The surface covered by this antibody Fv lies on a MoaD/ThiS family protein from Nitrososphaerota. It spans a helical patch of mixed hydrophobic and charged side chains, a neighboring polar loop and part of the C-terminal tail. All structures and binding outcomes described here are computed, and none has been measured.

Target sequence: MMAVHEDSMIKVSVDYVALIADLMSKHREIIELPRGSSVKDLINKLVARSNGLKDILQEIGVIVIVNGLSSKSNKVLNDGDKVVLLPPASGG

Starting Fv: VH: EVQLVESGGGLVQPGGSLRLSCAASGYDINDNPIHWVRQAPGKGLEWVGMIDLLLNEIRFNPNFKDRFTISADTSKNTAYLQMNSLRAEDTAVYYCATYKPGINGFAYWGQGTLVTVSS VL: DIQMTQSPSSLSASVGDRVTITCKSSQSLLFSYINLDRLAWYQQKPGKAPKLLIYWATSLQSGVPSRFSGSGSGTDFTLTISSLQPEDFATYYCQQLEGNVATFGQGTKVEIK

Modelled complex:
């Protein structure tokens, strides 16, 4: 008997703030990722859906918050994690 | 505080090879790209290329695409510029640089490392 | 692919003068998502790394004296030094950055009389 997807996948909620919400045309969504996926893997999945997000990442960057804490791109995500994407503070 | 330190410059003969290092501190190179910029004696700034580990991108000025490669070692927070088939016109100070988030420009520069290609 | 042309290539001026350097790009530098131009200005003194002065065409970098200002949009940009000081002897570069690809202008050398 095959364990089909439950142990192989996680779901994270992603909130989009300010400019990022405008680019994504939504404020929140649930993203399904393979277990063991990182913030980098999430970002690249979202970039594949939005050229605007790719442009922002190339030009100014994005701040990633996981469960209320600033996170690096190599952080491993867990099922049920709450992710927030927001633009960097402009002007420094 | 963000700091970039280049190393690996020196004297090399035409046709030779040299690997430059850009050691970053104060930020994670997985999160912000590293750019390489060079300046020949008495000349202006010339962009060489970049590595963006977040987006899995490497880009080059077309003038260098066949001779130079860029890589990184994330465990050392260090980017590398591998230069092959060096020519006299590659003599320059080589800088690495990166952005500050939200700023479209190189807010952080290393002090540069001199590469001299001569017989 | 974007070409950046600065003028003049050099100039001499006295302390207290207003100095203007222009930069023209072969294409519009507008980043439409935030309605800002992808243009930076750098100062470089001999033997030193470049120093960022202006980003997004008009924004003054932290720690840069207020006598420096940037203006312009689209393809035409200007760096102004409102009252030239002895420490402003340097070469100035404009630079575009689009899609992680950078192009510098050829530079403008400013000499103090």
């Amino acid at each position: 008997m095959m364990a089909v997807h439950e142990d192989s996948m996680i779901k994270v909620s992603v909130d989009y703030v300010a400019l990022i919400a405008d680019l994504m045309s939504k404020h929140r969504e649930i993203i399904e990722l393979p277990r063991g996926s990182s913030v980098k893997d999430l970002i690249n999945k979202l970039v594949a859906r939005s050229n605007g997000l790719k442009d922002i990442l190339q030009e100014i960057g994005v701040i990633v918050i996981v469960n209320g804490l600033s996170s690096k791109s190599n952080k491993v995500l867990n099922d049920g994690d709450k992710v927030v994407l927001l633009p960097p503070a402009s002007g420094g | 505080e963000v700091q970039l330190v280049e190393s690996g410059g020196g004297l090399v003969q035409p046709g030779g090879s040299l690997r430059l290092s850009c050691a970053a501190s104060g930020y994670d190179i997985n999160d912000n790209p590293i750019h390489w910029v060079r300046q020949a004696p008495g000349k202006g700034l010339e962009w060489v290329g970049m590595i963006d580990l977040l987006l899995n991108e490497i880009r080059f000025n077309p003038n260098f695409k066949d001779r130079f490669t860029i890589s990184a070692d994330t465990s050392k927070n260090t980017a590398y510029l591998q230069m092959n088939s060096l020519r006299a016109e590659d003599t320059a100070v080589y800088y690495c640089a990166t952005y500050k988030p939200g700023i479209n420009g190189f807010a952080y520069w290393g002090q540069g490392t001199l590469v001299t290609v001569s017989s | 692919d974007i070409q950046m042309t600065q003028s003049p290539s050099s100039l001499s001026a006295s302390v207290g003068d207003r100095v203007t350097i222009t930069c023209k790009s072969s294409q519009s530098l507008l980043f439409s998502y935030i309605n800002l131009d992808r243009l930076a200005w750098y100062q470089q003194k001999p033997g030193k790394a470049p120093k960022l002065l202006i980003y997004w065409a008009t924004s003054l970098q932290s720690g840069v004296p207020s006598r420096f200002s940037g203006s312009g949009s689209g393809t035409d940009f200007t760096l102004t030094i409102s009252s030239l000081q002895p420490e402003d002897f340097a070469t100035y570069y404009c630079q575009q950055l689009e899609g992680n690809v950078a192009t510098f202008g050829q530079g403008t050398k400013v000499e103090i009389k």

Numbering is sequential along each chain. Binder residues carry HC (heavy chain) or LC (light chain), and residues without a prefix belong to the target. Each variant is built on, and compared with, the best design so far, called the template.

The first variant has tryptophan in place of HC Leu54 and histidine in place of LC Phe31. The leucine rests against Lys40 and Ile43 and hydrogen-bonds to Asn44 through its backbone, while the phenylalanine lies across Asp55, Ile56 and Glu59. When binding is modelled, the result is a large loss relative to the template. No reliable bound arrangement emerges, so crowding by the indole and poorer packing by histidine are only possibilities.

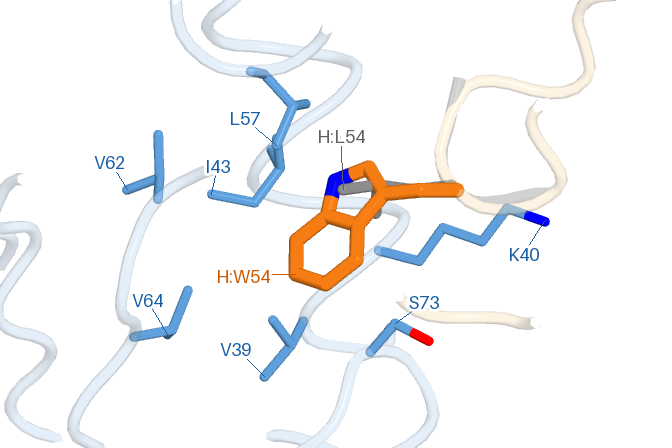
Tryptophan in place of HC Leu54 near Lys40, Ile43 and Leu57, with the old side chain gray, the new one orange and target residues blue. Here and below, any dashes link polar atoms that lie close in one sampled model; the text follows the consensus of the predictions, so the two can differ.

Next come threonine in place of HC Pro101, which leans on Pro88, and tryptophan in place of LC Phe31, over Asp55, Ile56 and Glu59. This variant is predicted to be less able to bind. The threonine reaches Gly61 as well as Pro88, and the tryptophan keeps the phenylalanine's partners. However, hydrogen bonds from LC Tyr33 to Asp55 and from HC Asn104 to Glu59 disappear, perhaps because the larger ring displaces its neighbors.

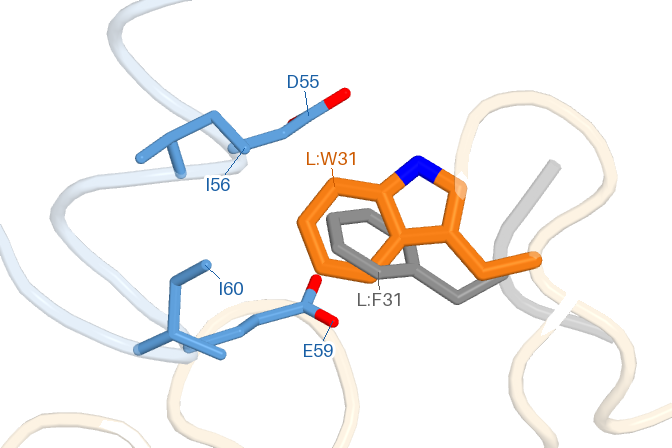
Tryptophan in place of LC Phe31, beside Asp55, Ile56, Glu59 and Ile60.

Lysine in place of LC Leu36, which has no lasting target contact, is paired with arginine in place of LC Glu98, which only grazes Glu59. This binder is predicted to hold the target more tightly, and it becomes the template. The lysine just brushes Ser90, and the arginine remains at the fringe of Glu59. Contacts explain little here, though removing a negative charge near an acidic patch may relieve repulsion.

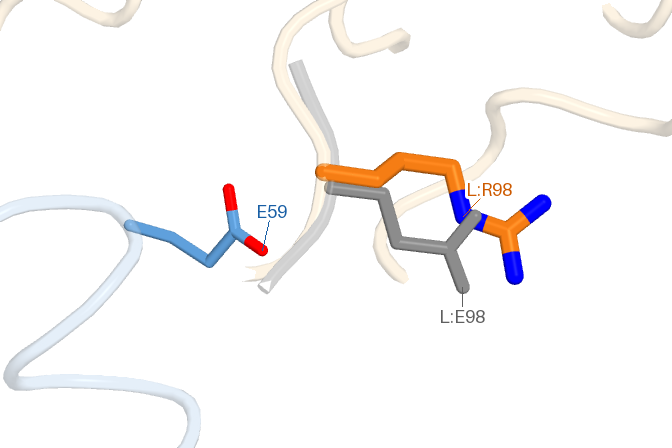
Arginine in place of LC Glu98, near Glu59.

Another variant puts isoleucine in place of HC Leu55, which sits against Leu57, and tryptophan in place of LC Gly99, whose backbone hydrogen-bonds to Glu59. Where these replacements are made, predicted affinity falls steeply. The isoleucine meets Gln58 instead of Leu57. The tryptophan keeps the backbone bond and adds contacts with Asp55 and Gln58, but HC Asn104 and LC Tyr55 lose their hydrogen bonds to the target. Added bulk may be shifting the whole interface.

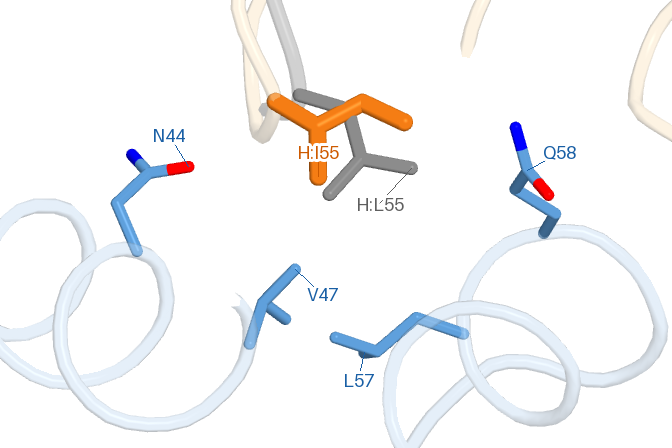
Isoleucine in place of HC Leu55, near Leu57 and Gln58.

Glycine in place of HC Asn56, a hydrogen-bond partner of Lys40, comes with leucine in place of HC Pro101, the neighbor of Pro88. Against the template, the pair likely ties on predicted binding and is not kept. The glycine gives up the Lys40 bond, while the leucine covers Gly61 and Pro88. Either both changes matter little or their effects cancel.

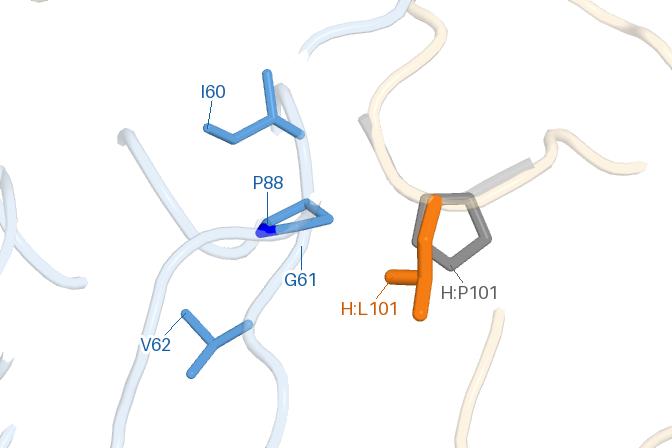
Leucine in place of HC Pro101, beside Gly61 and Pro88.

Lysine in place of HC Asp28, which lies against Lys72, is tried with methionine in place of LC Arg98, at the edge of Glu59. The computed result for binding is rough parity, and the template stays. The new lysine has little contact with Lys72, as suits like charges, and the methionine only skims Glu59. This suggests that LC position 98 need not be positive, and that any earlier benefit there came from removing the glutamate.

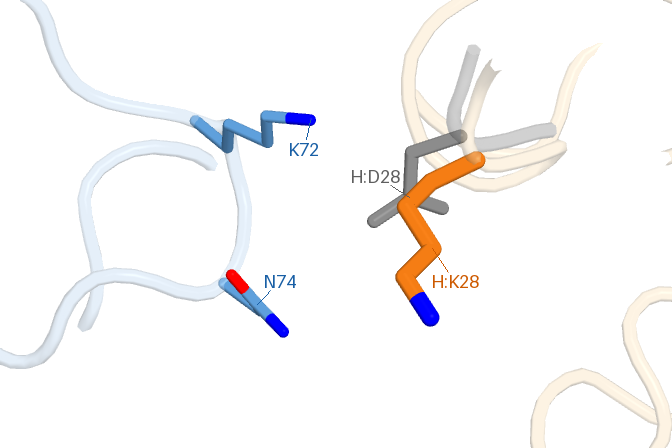
Lysine in place of HC Asp28, near Lys72 and Asn74.

The next variant has glutamate in place of HC Asp31, which touches Lys72 and hydrogen-bonds to Ser73, and isoleucine in place of LC Arg38, the salt-bridge partner of Glu59. It is expected to leave the binder about as able to bind, so the template is unchanged. The glutamate preserves the bonding to Ser73. The isoleucine cannot form a salt bridge, but LC Arg98 takes over that role, which may cushion the change.

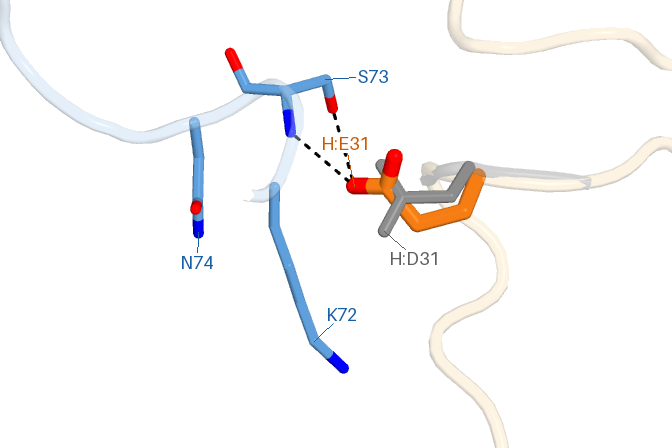
Glutamate in place of HC Asp31, beside Lys72, Ser73 and Asn74.

Tyrosine in place of HC Leu53, whose backbone bonds to Lys40, accompanies asparagine in place of LC Trp56, which rests on Ile60. This binder is predicted to hold the target more loosely. The tyrosine keeps the backbone bond and adds packing against Lys40, whereas the asparagine leaves the interface. Losing a broad aromatic cover for Ile60 is the likelier cost.

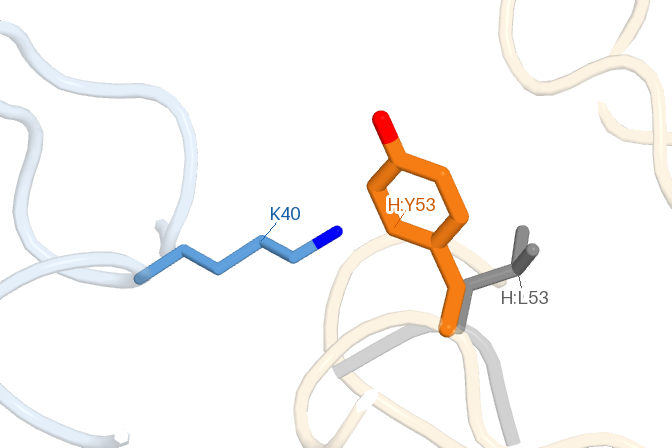
Tyrosine in place of HC Leu53, beside Lys40.

Two glycines change next, with lysine in place of HC Gly102 and tyrosine in place of LC Gly99. Their backbones hydrogen-bond to Ile60 and Glu59, respectively. With these replacements, modelled affinity drops. Both bonds survive, the lysine reaches Pro88, and the tyrosine meets Asp55 and Gln58, but LC Tyr33 leaves Gly52 and LC Tyr55 loses its bond to Gly91. As with tryptophan, a large ring at LC position 99 may gain local contacts at the expense of the wider fit.

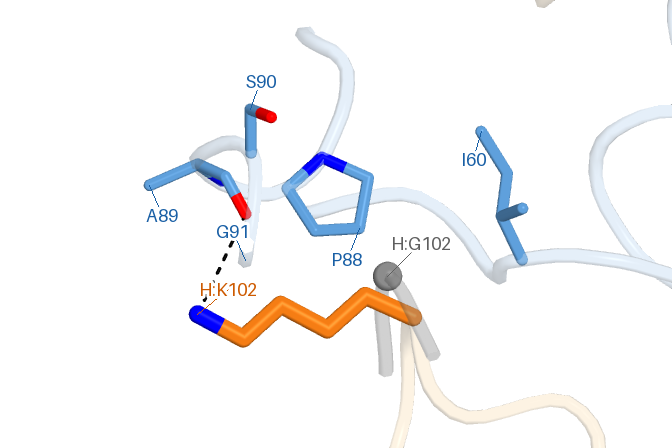
Lysine in place of HC Gly102, near Ile60, Pro88 and Ser90.

Proline in place of LC Lys36, which brushes Ser90, is combined with phenylalanine in place of LC Tyr55, a framework residue that touches Gly91 and hydrogen-bonds to its backbone. Against the template, this variant likely loses on predicted binding by a wide margin. Neither new residue stays in touch with the target, and LC Tyr33 comes away from Asp55 and Ile56. The missing hydroxyl may release the tail, while proline may distort CDR-L1.

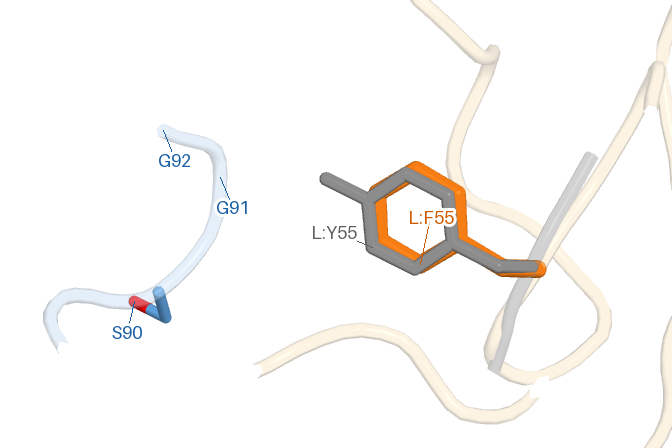
Phenylalanine in place of LC Tyr55, near Ser90, Gly91 and Gly92.

Then come tyrosine in place of HC Asn30, whose backbone bonds to Ser73, and asparagine in place of LC Leu97, which grazes Glu59. The computed outcome is a loss of binding relative to the template. The tyrosine settles against Lys40 and Asn74 without the Ser73 bond, and the asparagine remains marginal. The new packing may be a poor trade for that bond, although LC Leu97 could also support its own loop.

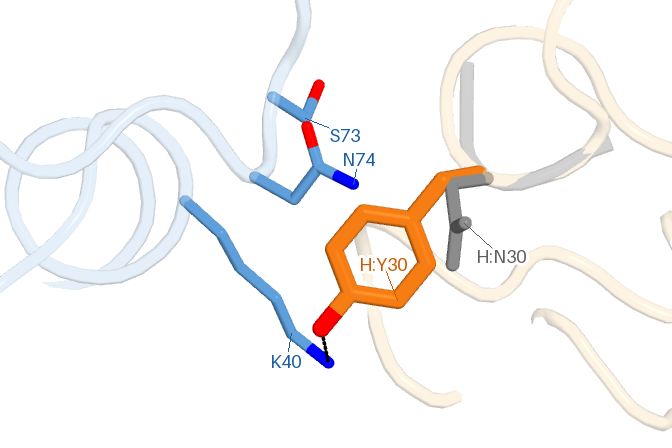
Tyrosine in place of HC Asn30, among Lys40, Ser73 and Asn74.

Alanine in place of HC Leu54, which contacts Lys40, Ile43 and Asn44, is paired with aspartate in place of LC Ser62, which lies off the interface. The variant is predicted to be far less able to bind. The alanine only skims Lys40 and Asn44 and misses Ile43, while the aspartate makes no lasting contact. Lost hydrophobic packing is the probable cause, since a methyl group cannot fill the space of a leucine.

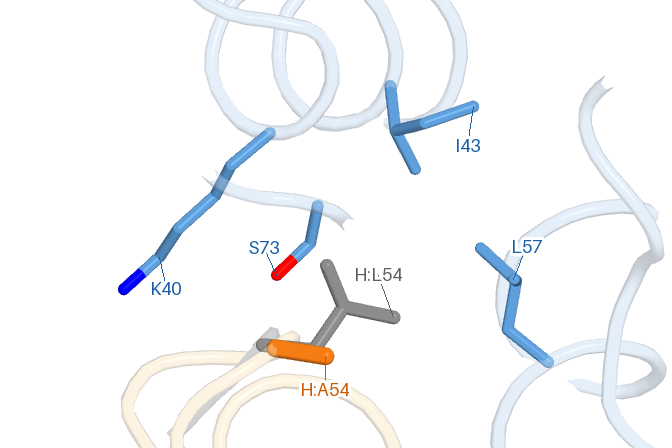
Alanine in place of HC Leu54, near Lys40, Ile43 and Leu57.

Isoleucine in place of HC Gly102, the backbone partner of Ile60, comes with tyrosine in place of LC Phe31, over Asp55, Ile56 and Glu59. Here the predicted grip on the target is looser. The isoleucine touches Pro88 but loses the backbone bond, and the tyrosine no longer lies against Asp55. HC Leu55 also leaves Leu57, so either replacement may be unsettling the fit.

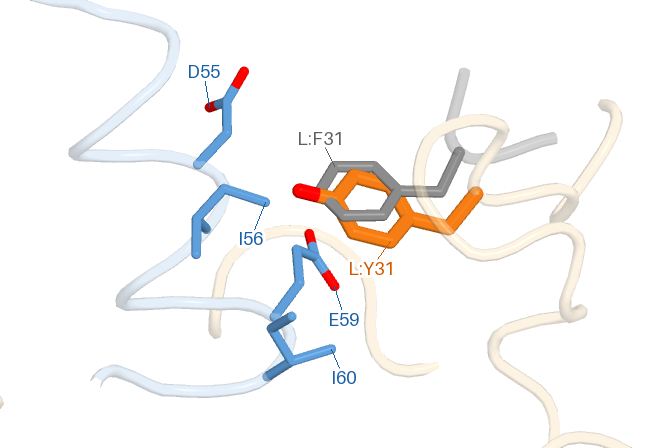
Tyrosine in place of LC Phe31, near Asp55, Ile56, Glu59 and Ile60.

Adjacent CDR-H3 residues now change, with phenylalanine in place of HC Pro101, which leans on Pro88, and proline in place of HC Gly102, which bonds to the backbone of Ile60. Where this pair is introduced, predicted affinity climbs, giving a new template. The phenylalanine spreads over Gln58, Glu59, Ile60 and Gly61, and the proline meets Pro88 and Ser90. Hydrogen bonds to Ile60, from HC Asn104 to Glu59 and from LC Tyr55 to Gly91 are lost. Broad packing and a stiffer loop plausibly outweigh them.

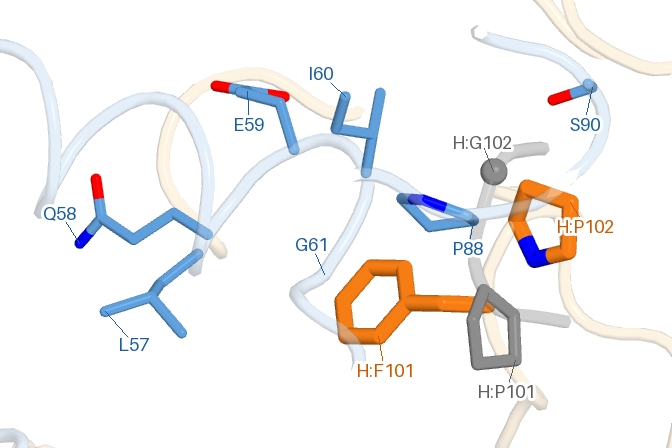
Phenylalanine in place of HC Pro101 and proline in place of HC Gly102, with Gln58 through Gly61, Pro88 and Ser90.

Histidine in place of HC Asp31, which hydrogen-bonds to the backbone and side chain of Ser73, is tried with tryptophan in place of LC Phe31, still over Asp55, Ile56 and Glu59. Against the template, the variant likely loses heavily on predicted binding. The histidine bonds only to the Ser73 backbone. The tryptophan keeps the same partners, but LC Tyr33 leaves Ile56 and LC Ile34 leaves Ile60, again suggesting that the indole disturbs its neighbors.

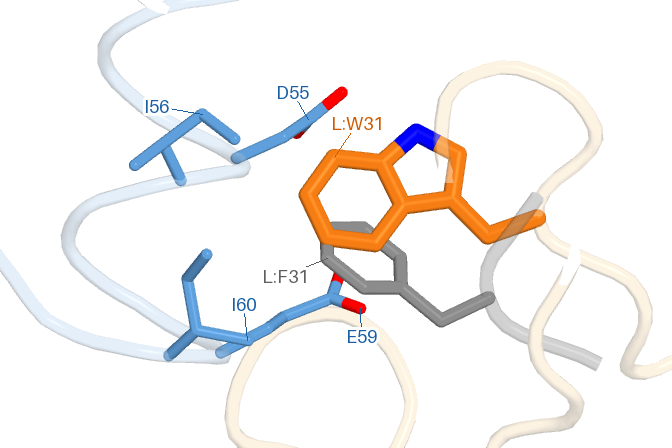
Tryptophan in place of LC Phe31, with Asp55, Ile56, Glu59 and Ile60.

Another variant has histidine in place of HC Asn30, whose backbone bonds to Ser73, and histidine in place of HC Asn56, which bonds to Lys40. Modelled binding shows a loss relative to the template. HC His30 keeps its bond and touches Asn74, while HC His56 rests on Lys40 without bonding. The variant carrying HC Gly56 lost that bond and still tied, so ring bulk may matter more than the missing bond.

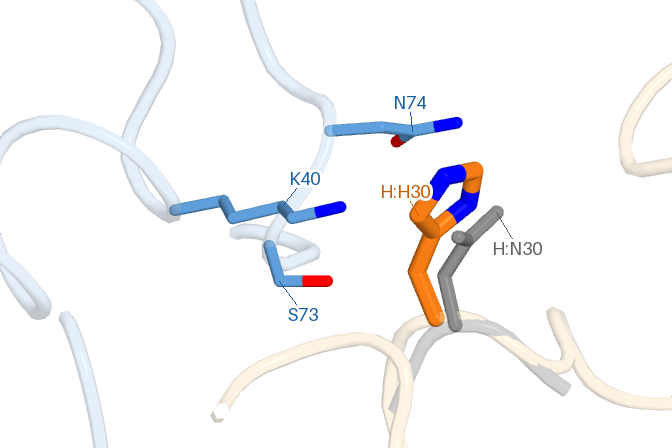
Histidine in place of HC Asn30, near Lys40, Ser73 and Asn74.

Phenylalanine in place of HC Asp52 is combined with proline in place of HC Tyr99, and neither original residue has a lasting target contact. The variant is expected to leave the binder better able to bind, and it becomes the template. The phenylalanine lightly touches Leu57 and Gln58, the proline stays clear of the target, and HC Pro102 trades Ser90 for Ile60. Direct contacts explain little, but removing a charge near Leu57 or reshaping CDR-H3 could help.

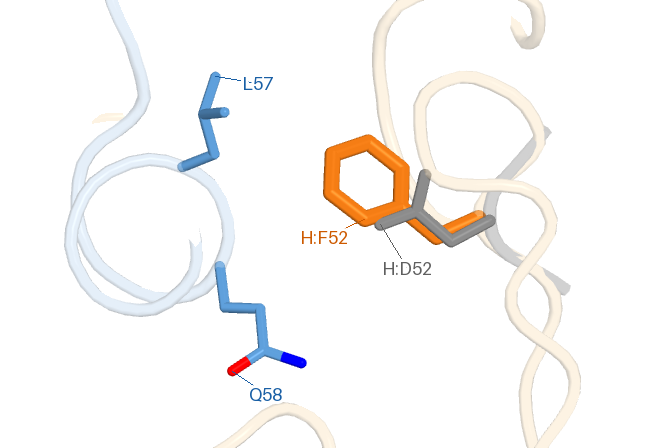
Phenylalanine in place of HC Asp52, near Leu57 and Gln58.

This last template is the best design overall, with a confidently modelled interface and far better predicted binding than the start. It carries HC Phe52, HC Pro99, HC Phe101, HC Pro102, LC Lys36 and LC Arg98.

Final Fv: VH: EVQLVESGGGLVQPGGSLRLSCAASGYDINDNPIHWVRQAPGKGLEWVGMIFLLLNEIRFNPNFKDRFTISADTSKNTAYLQMNSLRAEDTAVYYCATPKFPINGFAYWGQGTLVTVSS VL: DIQMTQSPSSLSASVGDRVTITCKSSQSLLFSYINKDRLAWYQQKPGKAPKLLIYWATSLQSGVPSRFSGSGSGTDFTLTISSLQPEDFATYYCQQLRGNVATFGQGTKVEIK

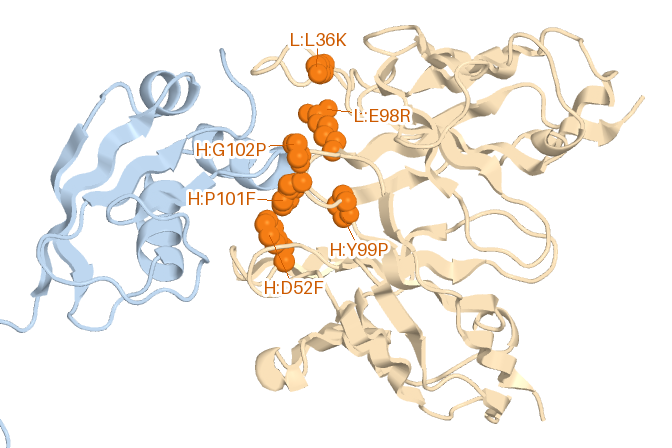
The final complex, with the target pale blue, the binder pale orange and side chains that differ from the start as orange spheres.

The predictions favor a binder that covers the stretch from Asp55 to Gly61 with well-fitted nonpolar side chains. HC Phe101 and HC Pro102 together span the end of that stretch and Pro88, LC Trp56 covers Ile60, and LC Phe31 and LC Tyr33 lie against Ile56. Nearby, Lys40 and Ile43 appear to suit a mid-sized hydrophobic residue such as HC Leu54. The favored polar partners are a carboxylate at HC position 31 for Ser73 and an arginine within reach of Glu59, with no acid at LC position 98. The modelled gains also include phenylalanine at HC position 52 with proline at HC position 99.

Because the replacements come in pairs, what to avoid is also an inference. The predictions disfavor large rings in place of LC Gly99 or HC Asn30, other aromatics in place of LC Phe31, a much larger or smaller residue at HC position 54, and a small polar residue in place of LC Trp56. They favor added packing only where the surrounding loops can still sit well on the target.